User: What surface does this minibinder cover on its target, bacterial dTDP-4-dehydrorhamnose 3,5-epimerase?

Target sequence: MSQGQIHDVLVVPLKKVVNERGHLLEVQRNDDCHFPGFGQVYLTATKPGVVKAWYRHHRQIDQIALAEGTLQLVLYDARDASPTCGMVQEILIDDNQPALVQIPTGIWHGFRAVGNEPALLLHLNTIPYSFEDTDEDRLPSAAPEIPFRWDA

Starting binder: QPSPTEQALRRIFRRHYQPIMPLYEDGVIERMDAFRKEFLALAAAGDEAGLRSLLPRVEAFLDALQ

Predicted starting complex, target first:
């Protein structure tokens, strides 16, 4: 299993401003240099230890930011023409080092909530979800096509 | 002009399809995706009898998820 930085995956560090009243985490602006367009935003909460994998899009750019908890995000580059084809990238995100991860088209991705608390994720995607044309390939979390094992 | 049955199914998929994808296991997802594909094929064919048969099956499936 080859690990490293997959071509065109962006990991953008975010700033959390904290004081005695709480905190603010700015996730994205439409004038950020990496802003890919707006389609849909939603929140998910994933219970500790739960795996949600695998997803791949052909038109939609996915972006994930962690608002709470700890997340193991795993990416796999199956793009035949990519300089990083075959590479697995693991990104550990916690709420002390928040990041926005931009996942280009063609990249398989999945995640697991680690630690003792749910992982609260903000999903910022470039295309609104449509059941009529989902733009979504799926594989089971244990799929042999992806050289990563969640139970290892 | 879509029938009331087709409109009811379309509303169900618009409301429920995406939430199932991030919340449930692969088997549930595959079953809902099969319903989606069946609906789209029946709607495209104008198969009203098929749509009327499909609606209670989708409703029973969603009720079982509760």

Advisor: It covers a loop bearing the target's Y129, F131, E132 and T134, along with the strand residues Q40, K52 and R138. Side chains from the binder's first and second helices gather around the target's F131 ring. All structures and effects described here come from computational prediction, not measurement, and real binding may differ.

User: Is M21I a gain-of-affinity mutation?

Advisor: No, predicted affinity is about the same. In the first helix, M21 only grazes the target's Y129 and R138. Isoleucine rests against the target's Y55 instead, and the binder's D33 gains a salt bridge to R138. The new contacts bring no clear benefit, so the starting design remains the current lead.

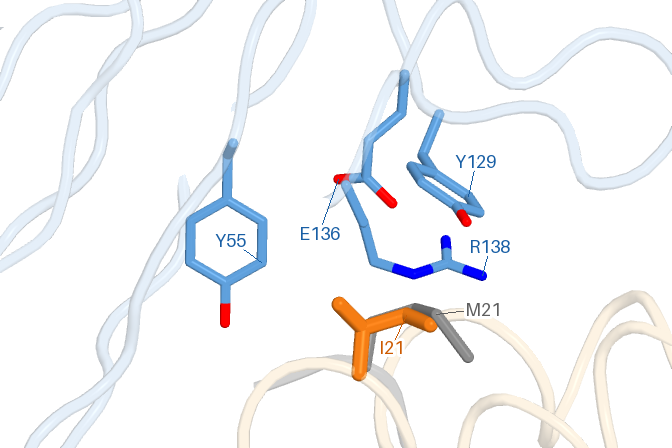
M21I is shown with the old side chain gray, the new one orange, and target residues Y55, Y129, E136 and R138 blue. Here and below, any dashes link polar atoms that lie close in one sampled model; some don't hold up in repeat predictions, and the text doesn't count them.

User: Does L40Y raise, lower or preserve binding?

Advisor: It lowers predicted binding sharply. The binder's L40, in the second helix, lies against the target's E132. With tyrosine there, the binder cannot be placed reliably, possibly because the larger ring does not fit beside the loop.

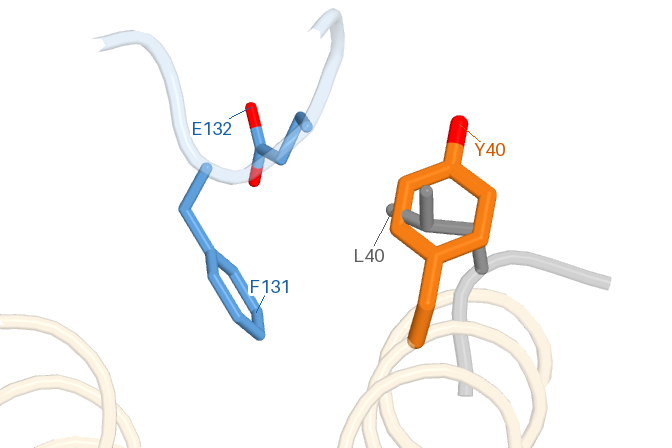
L40Y is shown beside the target's F131 and E132.

User: Is the L42A version a better binder than the current lead?

Advisor: No, they are predicted to be on par. Neither leucine nor alanine at this second-helix position keeps a consistent contact with the target, which probably explains the indifference. The mutation is not kept.

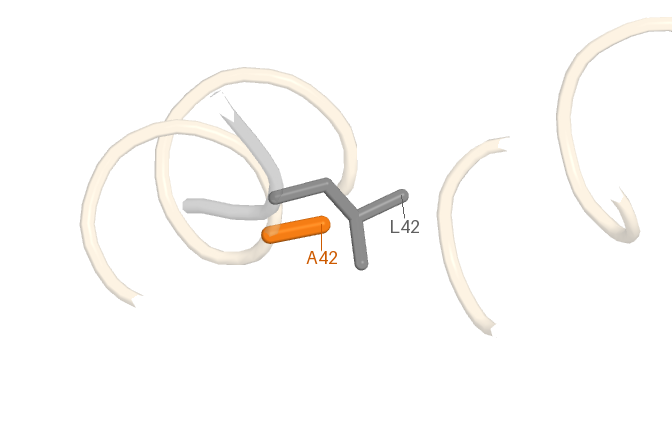
L42A is shown with no target residue near enough to draw.

User: Do Y17I and F39V together weaken the interaction?

Advisor: No, the modelled interaction is essentially unaffected. Y17, in the first helix, lies across the target's Y129, F131 and T134, and isoleucine gives up those contacts. Valine at 39, in the second helix, still meets F131 as phenylalanine does. The binder's R14 leaves F131 while its L40 reaches it, perhaps in compensation. Neither mutation is carried forward.

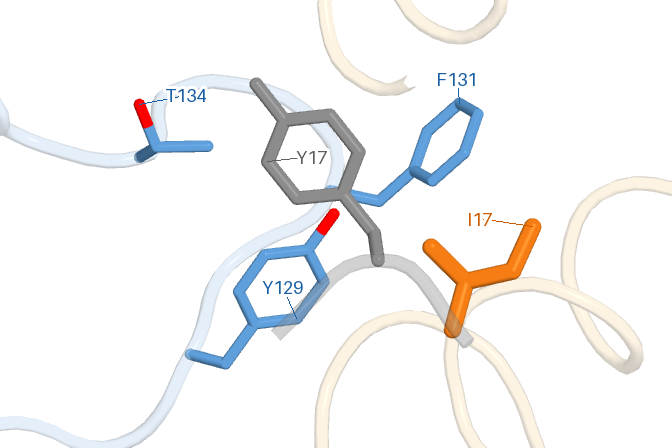
Y17I is shown with the target's Y129, F131 and T134.

User: Does D26N with I29Q hurt binding?

Advisor: Yes, it is predicted to hurt. In the second helix, D26 skims the target's R138 and P140, and I29 leans on R138. The mutant has no dependable pose. Losing a negative charge near arginine could matter, as could losing a hydrophobic neighbour for its stem, but this step cannot separate them.

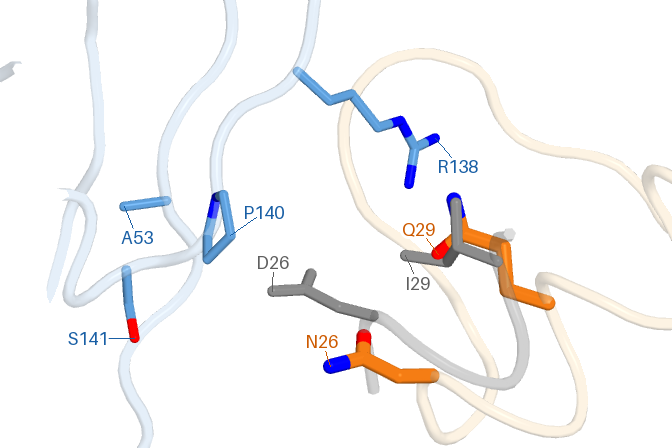
D26N and I29Q are shown near the target's A53, R138, P140 and S141.

User: Does F39I gain any affinity?

Advisor: No, computed affinity is about level, and the current lead stands. Isoleucine keeps the contact with the target's F131, though the binder shifts. Its M21, P22 and L40 now meet the target's H123, Y55 and F131 respectively, while its R14 and Y17 leave F131. Position 39 apparently does not need an aromatic ring.

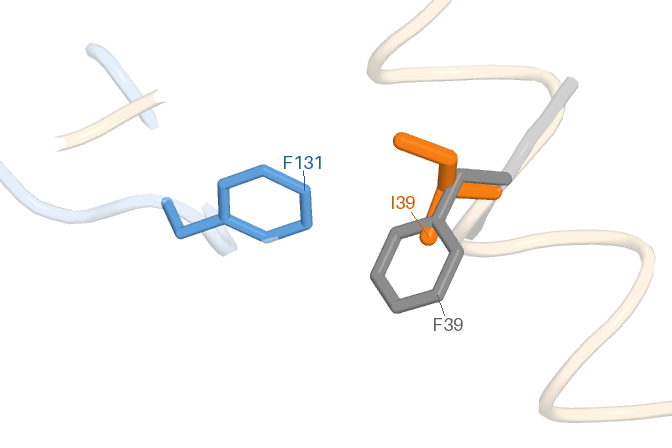
F39I is shown next to the target's F131.

User: Is binding raised, lowered or preserved by R36H?

Advisor: It is greatly lowered in the prediction. From the second helix, R36 lies against the target's F131 and hydrogen-bonds to its backbone. Histidine yields no trustworthy pose, and is plausibly too short to do both jobs.

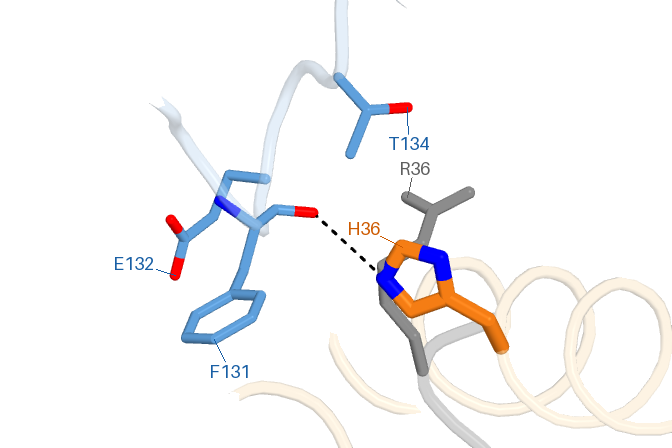
R36H is shown with the target's F131, E132 and T134.

User: Does a version with Q18H and L40D bind better than the current lead?

Advisor: No, it is expected to be a poorer binder. Q18, in the first helix, hydrogen-bonds to the target's Q40 and touches its Y129. The mutant's placement is uncertain. Aspartate at binder position 40 would put a negative charge beside the target's E132, so repulsion is plausible, but either mutation could be responsible.

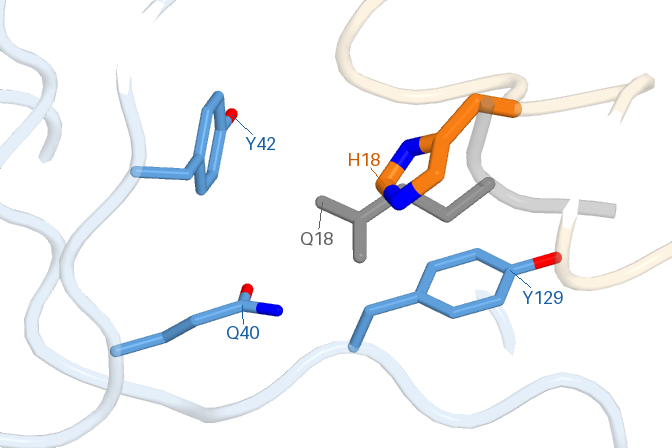
Q18H is shown with the target's Q40, Y42 and Y129.

User: Does P22Y weaken the interaction?

Advisor: No, the predicted interaction tightens greatly. P22, in the first helix, offers a backbone hydrogen bond to the target's K52. Tyrosine trades it for a place among the target's Y42, Y55, Y129 and E136, hydrogen-bonding to E136. A ring with a polar tip seems well suited to this aromatic patch with its acidic neighbour. The binder's M21 also settles against the target's R138 and makes a backbone hydrogen bond to it. This design becomes the current lead.

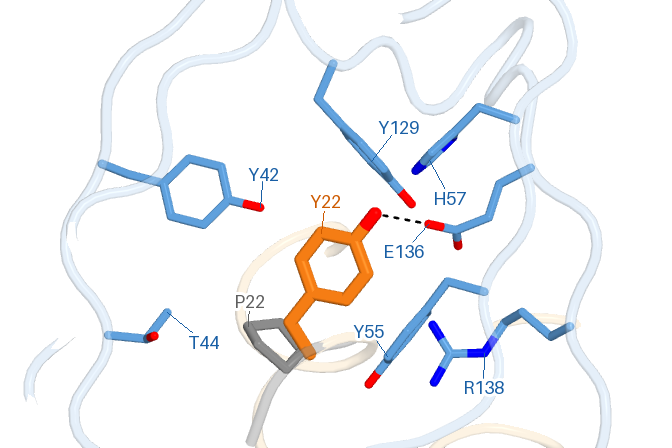
P22Y is shown among target residues including Y42, Y55, Y129, E136 and R138.

User: With Y22 in place, does L40V hurt binding?

Advisor: Yes, predicted binding suffers badly. Leucine rests against the target's E132, whereas the shorter valine hardly reaches it. Valine also branches close to the backbone, which suits helices less well and may add to the cost.

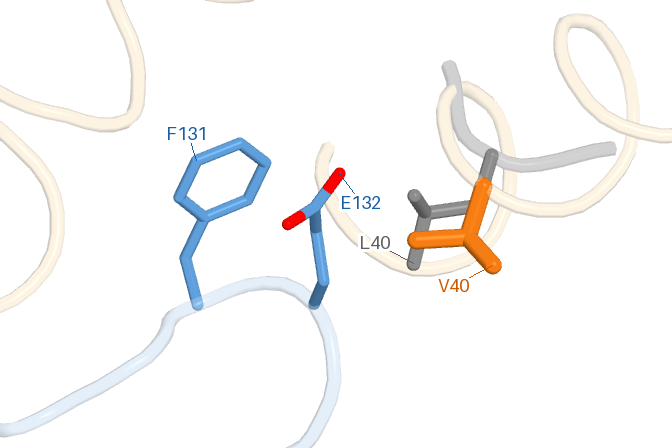
L40V is shown beside the target's F131 and E132.

User: Is I29L with F39L a gain-of-affinity pair?

Advisor: No, expected affinity hardly changes. Either side chain at 29 just brushes the target's R138, and leucine at 39 preserves the contact with its F131. The binder's Y22 loses touch with the target's Y42 without evident cost. These hydrophobic swaps are tolerated but not kept.

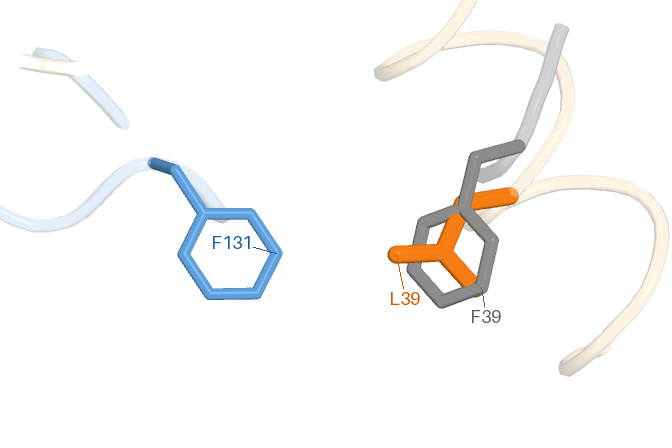
F39L is shown next to the target's F131.

User: Do F13Q and R36T raise, lower or preserve binding?

Advisor: They lower predicted binding. Glutamine at 13, in the first helix, and threonine at 36 both keep contact with the target's F131, but the hydrogen bond to its backbone disappears. The binder's Y17 and L40 pick up the target's T134 and F131 respectively, while Y22 leaves the target's Y42. The missing bond may be the cause, though a more polar position 13 could contribute.

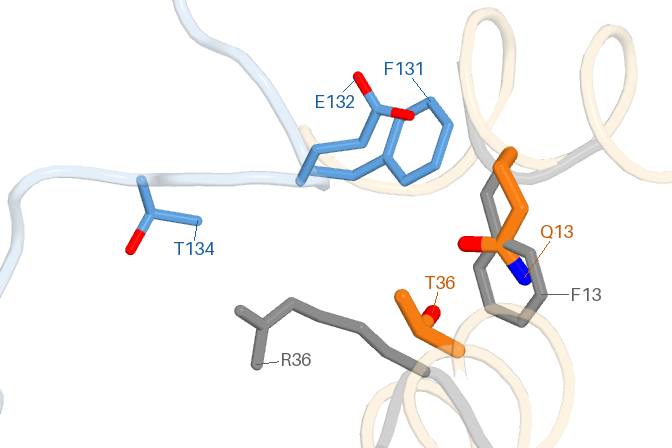
R36T and F13Q are shown with the target's F131, E132 and T134.

User: Is the version with Y17R and L40A a better binder than the current lead?

Advisor: No, it is predicted to be far poorer. Y17 covers the target's Y129 and F131, and L40 meets its E132, but the mutant has no reliable pose to compare. Shortening L40 is a reasonable suspect given the valine result, although arginine's share is unknown.

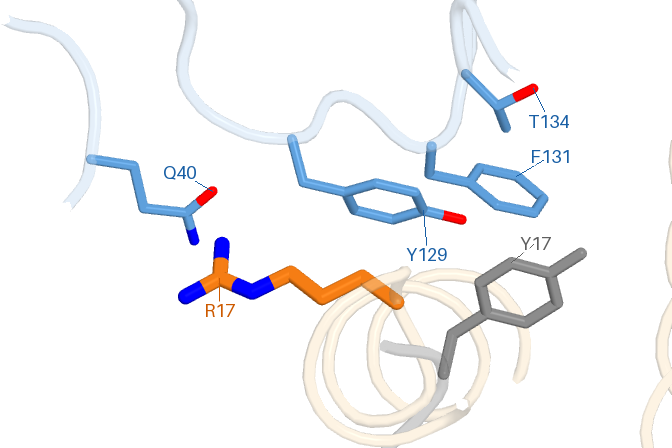
Y17R is shown with the target's Q40, Y129, F131 and T134.

User: Do Y17F and Y22V weaken the interaction?

Advisor: Yes, the modelled interaction weakens. Phenylalanine at 17 retains the target's Y129 and F131 and adds T134. Valine at 22 only skims the target's Y42, T44 and K52, giving up the aromatic packing and the bond to E136. The binder's M21 loses its backbone bond to the target's R138, though I29 and R36 gain contact with the target's R138 and T134 respectively. The contacts point to position 22 without isolating it.

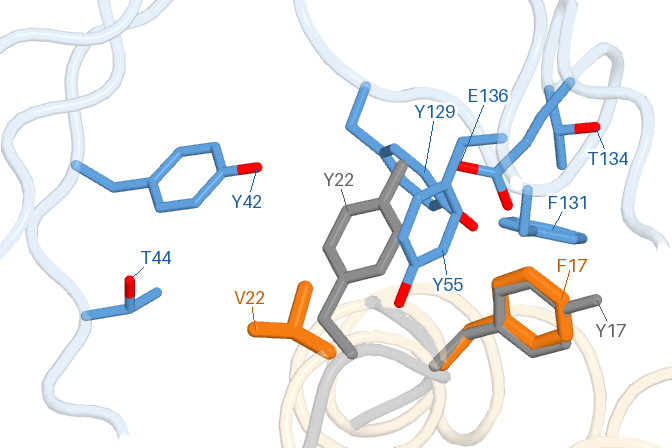
Y22V and Y17F are shown with target residues including Y42, Y55, Y129, F131 and E136.

User: Does R10L with L40I hurt binding?

Advisor: Yes, it hurts in the prediction. R10, in the first helix, touches the target's F131 and forms a salt bridge with its E132, whereas leucine keeps only the F131 contact. Isoleucine at 40 still meets E132. The lost charge pair is a likely cost, but isoleucine branches like valine and may share the blame.

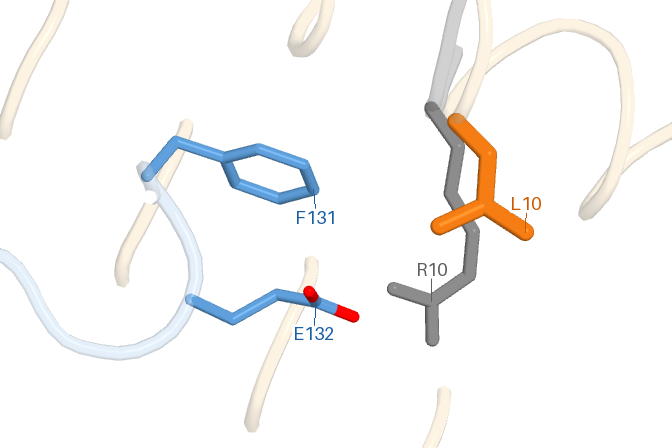
R10L is shown with the target's F131 and E132.

User: Does R36M improve affinity?

Advisor: No, it reduces computed affinity steeply. Methionine makes only glancing contact with the target's F131 and cannot donate arginine's hydrogen bond to that backbone. Since it is long and flexible, this step suggests that length is not enough and the charged, hydrogen-bonding tip matters.

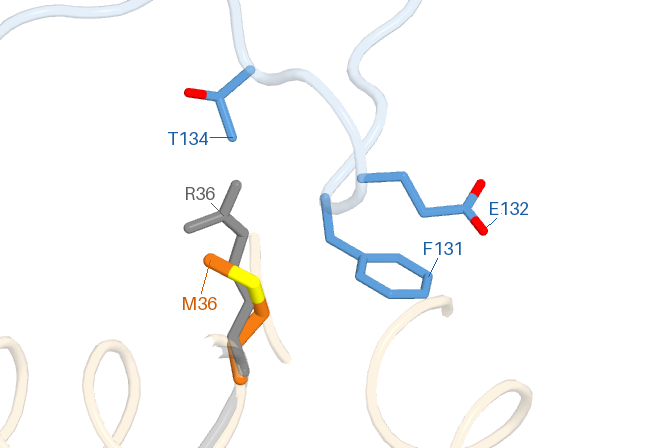
R36M is shown near the target's F131, E132 and T134.

User: Does binding rise, fall or hold with Q18Y and I29W?

Advisor: It is predicted to fall. Tyrosine at 18 keeps the target's Y129 and adds its Y42, but forfeits the hydrogen bond to Q40. Tryptophan at 29 turns a faint touch on the target's R138 into packing along R138, L139 and P140. The binder's D26 gains the target's P140 and S141, and Y17 gains its T134. However, the binder's M21, Y22 and L40 lose their packing against the target's R138, Y42 and E132 respectively. The bulky rings may make new contacts at the expense of more useful ones.

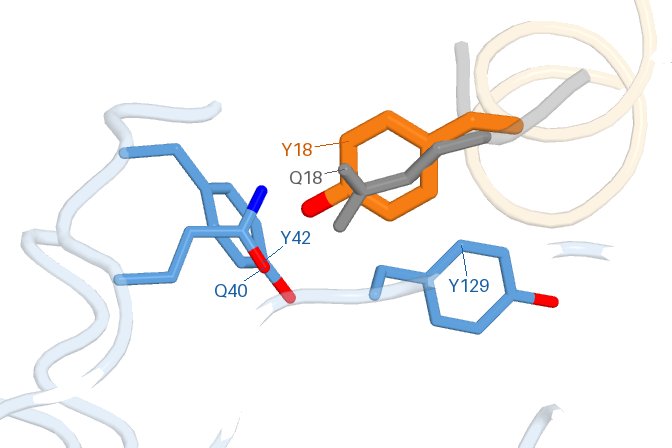
Q18Y is shown with the target's Q40, Y42 and Y129.

User: Does M21Y make a better binder than the current lead?

Advisor: No, a poorer one is expected. Methionine lies against the target's R138 and makes a backbone hydrogen bond to it. Tyrosine contacts the target's Y55, E136 and R138 without that bond. The binder's D26 gains a salt bridge to R138, but Y22 loses packing against the target's Y42 and E136, so the adjacent tyrosines may compete for space.

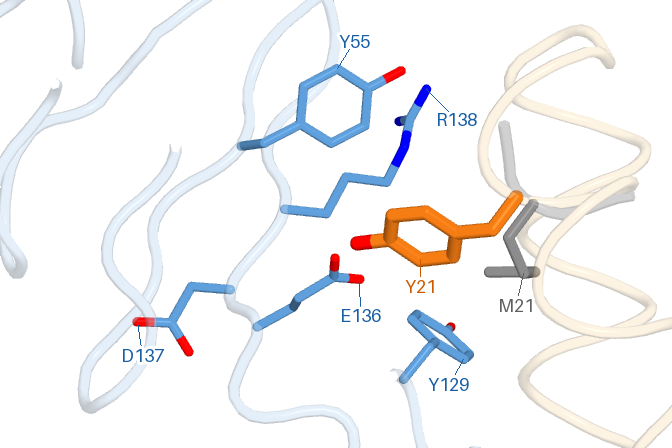
M21Y is shown with the target's Y55, Y129, E136, D137 and R138.

User: Do Y17H and Y22R weaken the interaction?

Advisor: No, the predicted interaction tightens. Histidine at 17 stays against the target's Y129 and F131 and adds a hydrogen bond to Y129. Arginine at 22 exchanges tyrosine's contacts for a hydrogen bond to the target's Y42 and a salt bridge with its E136. The binder's D26 pairs with the target's R138 and bonds to the backbone of S141, and I29 settles against R138, although M21 loses its backbone bond. Better polar matching probably explains the gain, but neither mutation can take sole credit. Both enter the current lead.

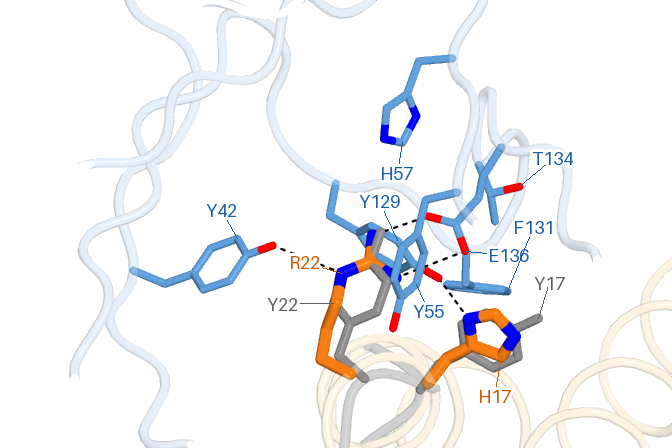
Y22R and Y17H are shown with target residues including Y42, Y129, F131 and E136.

User: Which design is best overall?

Advisor: The one carrying Y17H and P22R relative to the start, which is predicted to bind far better than the starting design, with a confidently modelled interface.

Final binder: QPSPTEQALRRIFRRHHQPIMRLYEDGVIERMDAFRKEFLALAAAGDEAGLRSLLPRVEAFLDALQ

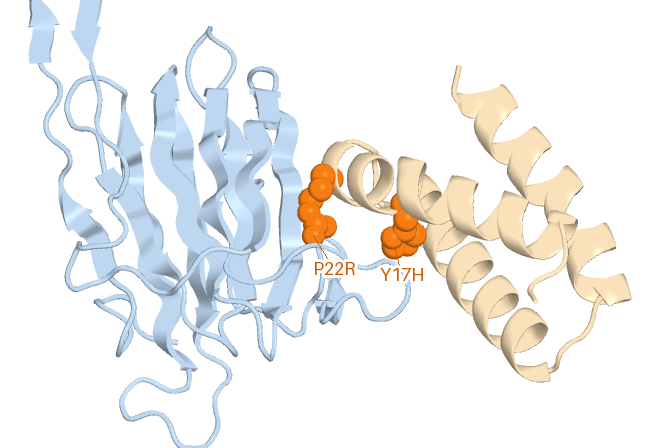
The whole final complex is shown with the target pale blue, the binder pale orange, and side chains that differ from the start as orange spheres.

User: What does this target want from a binder?

Advisor: The predictions favor surrounding the target's F131 with the binder's R10, F13, R14, H17, R36 and a hydrophobic residue at 39, where phenylalanine, leucine and isoleucine all serve. They strongly favor arginine at 36, bonding to the loop backbone, and leucine at 40, against the target's E132, which R10 also pairs with.

Position 22 offers the largest predicted gain, with a long side chain whose polar tip reaches the target's E136: tyrosine, or arginine alongside H17. On evidence from paired mutations, the predictions also favor Q18 for bonding to the target's Q40, and an acidic 26 and a medium-sized hydrophobic 29 near its R138.

They disfavor replacing R36 or L40, valine at 22 as tested with Y17F, and bulky rings at 21 or at 18 and 29 together, even when those rings touch more of the target.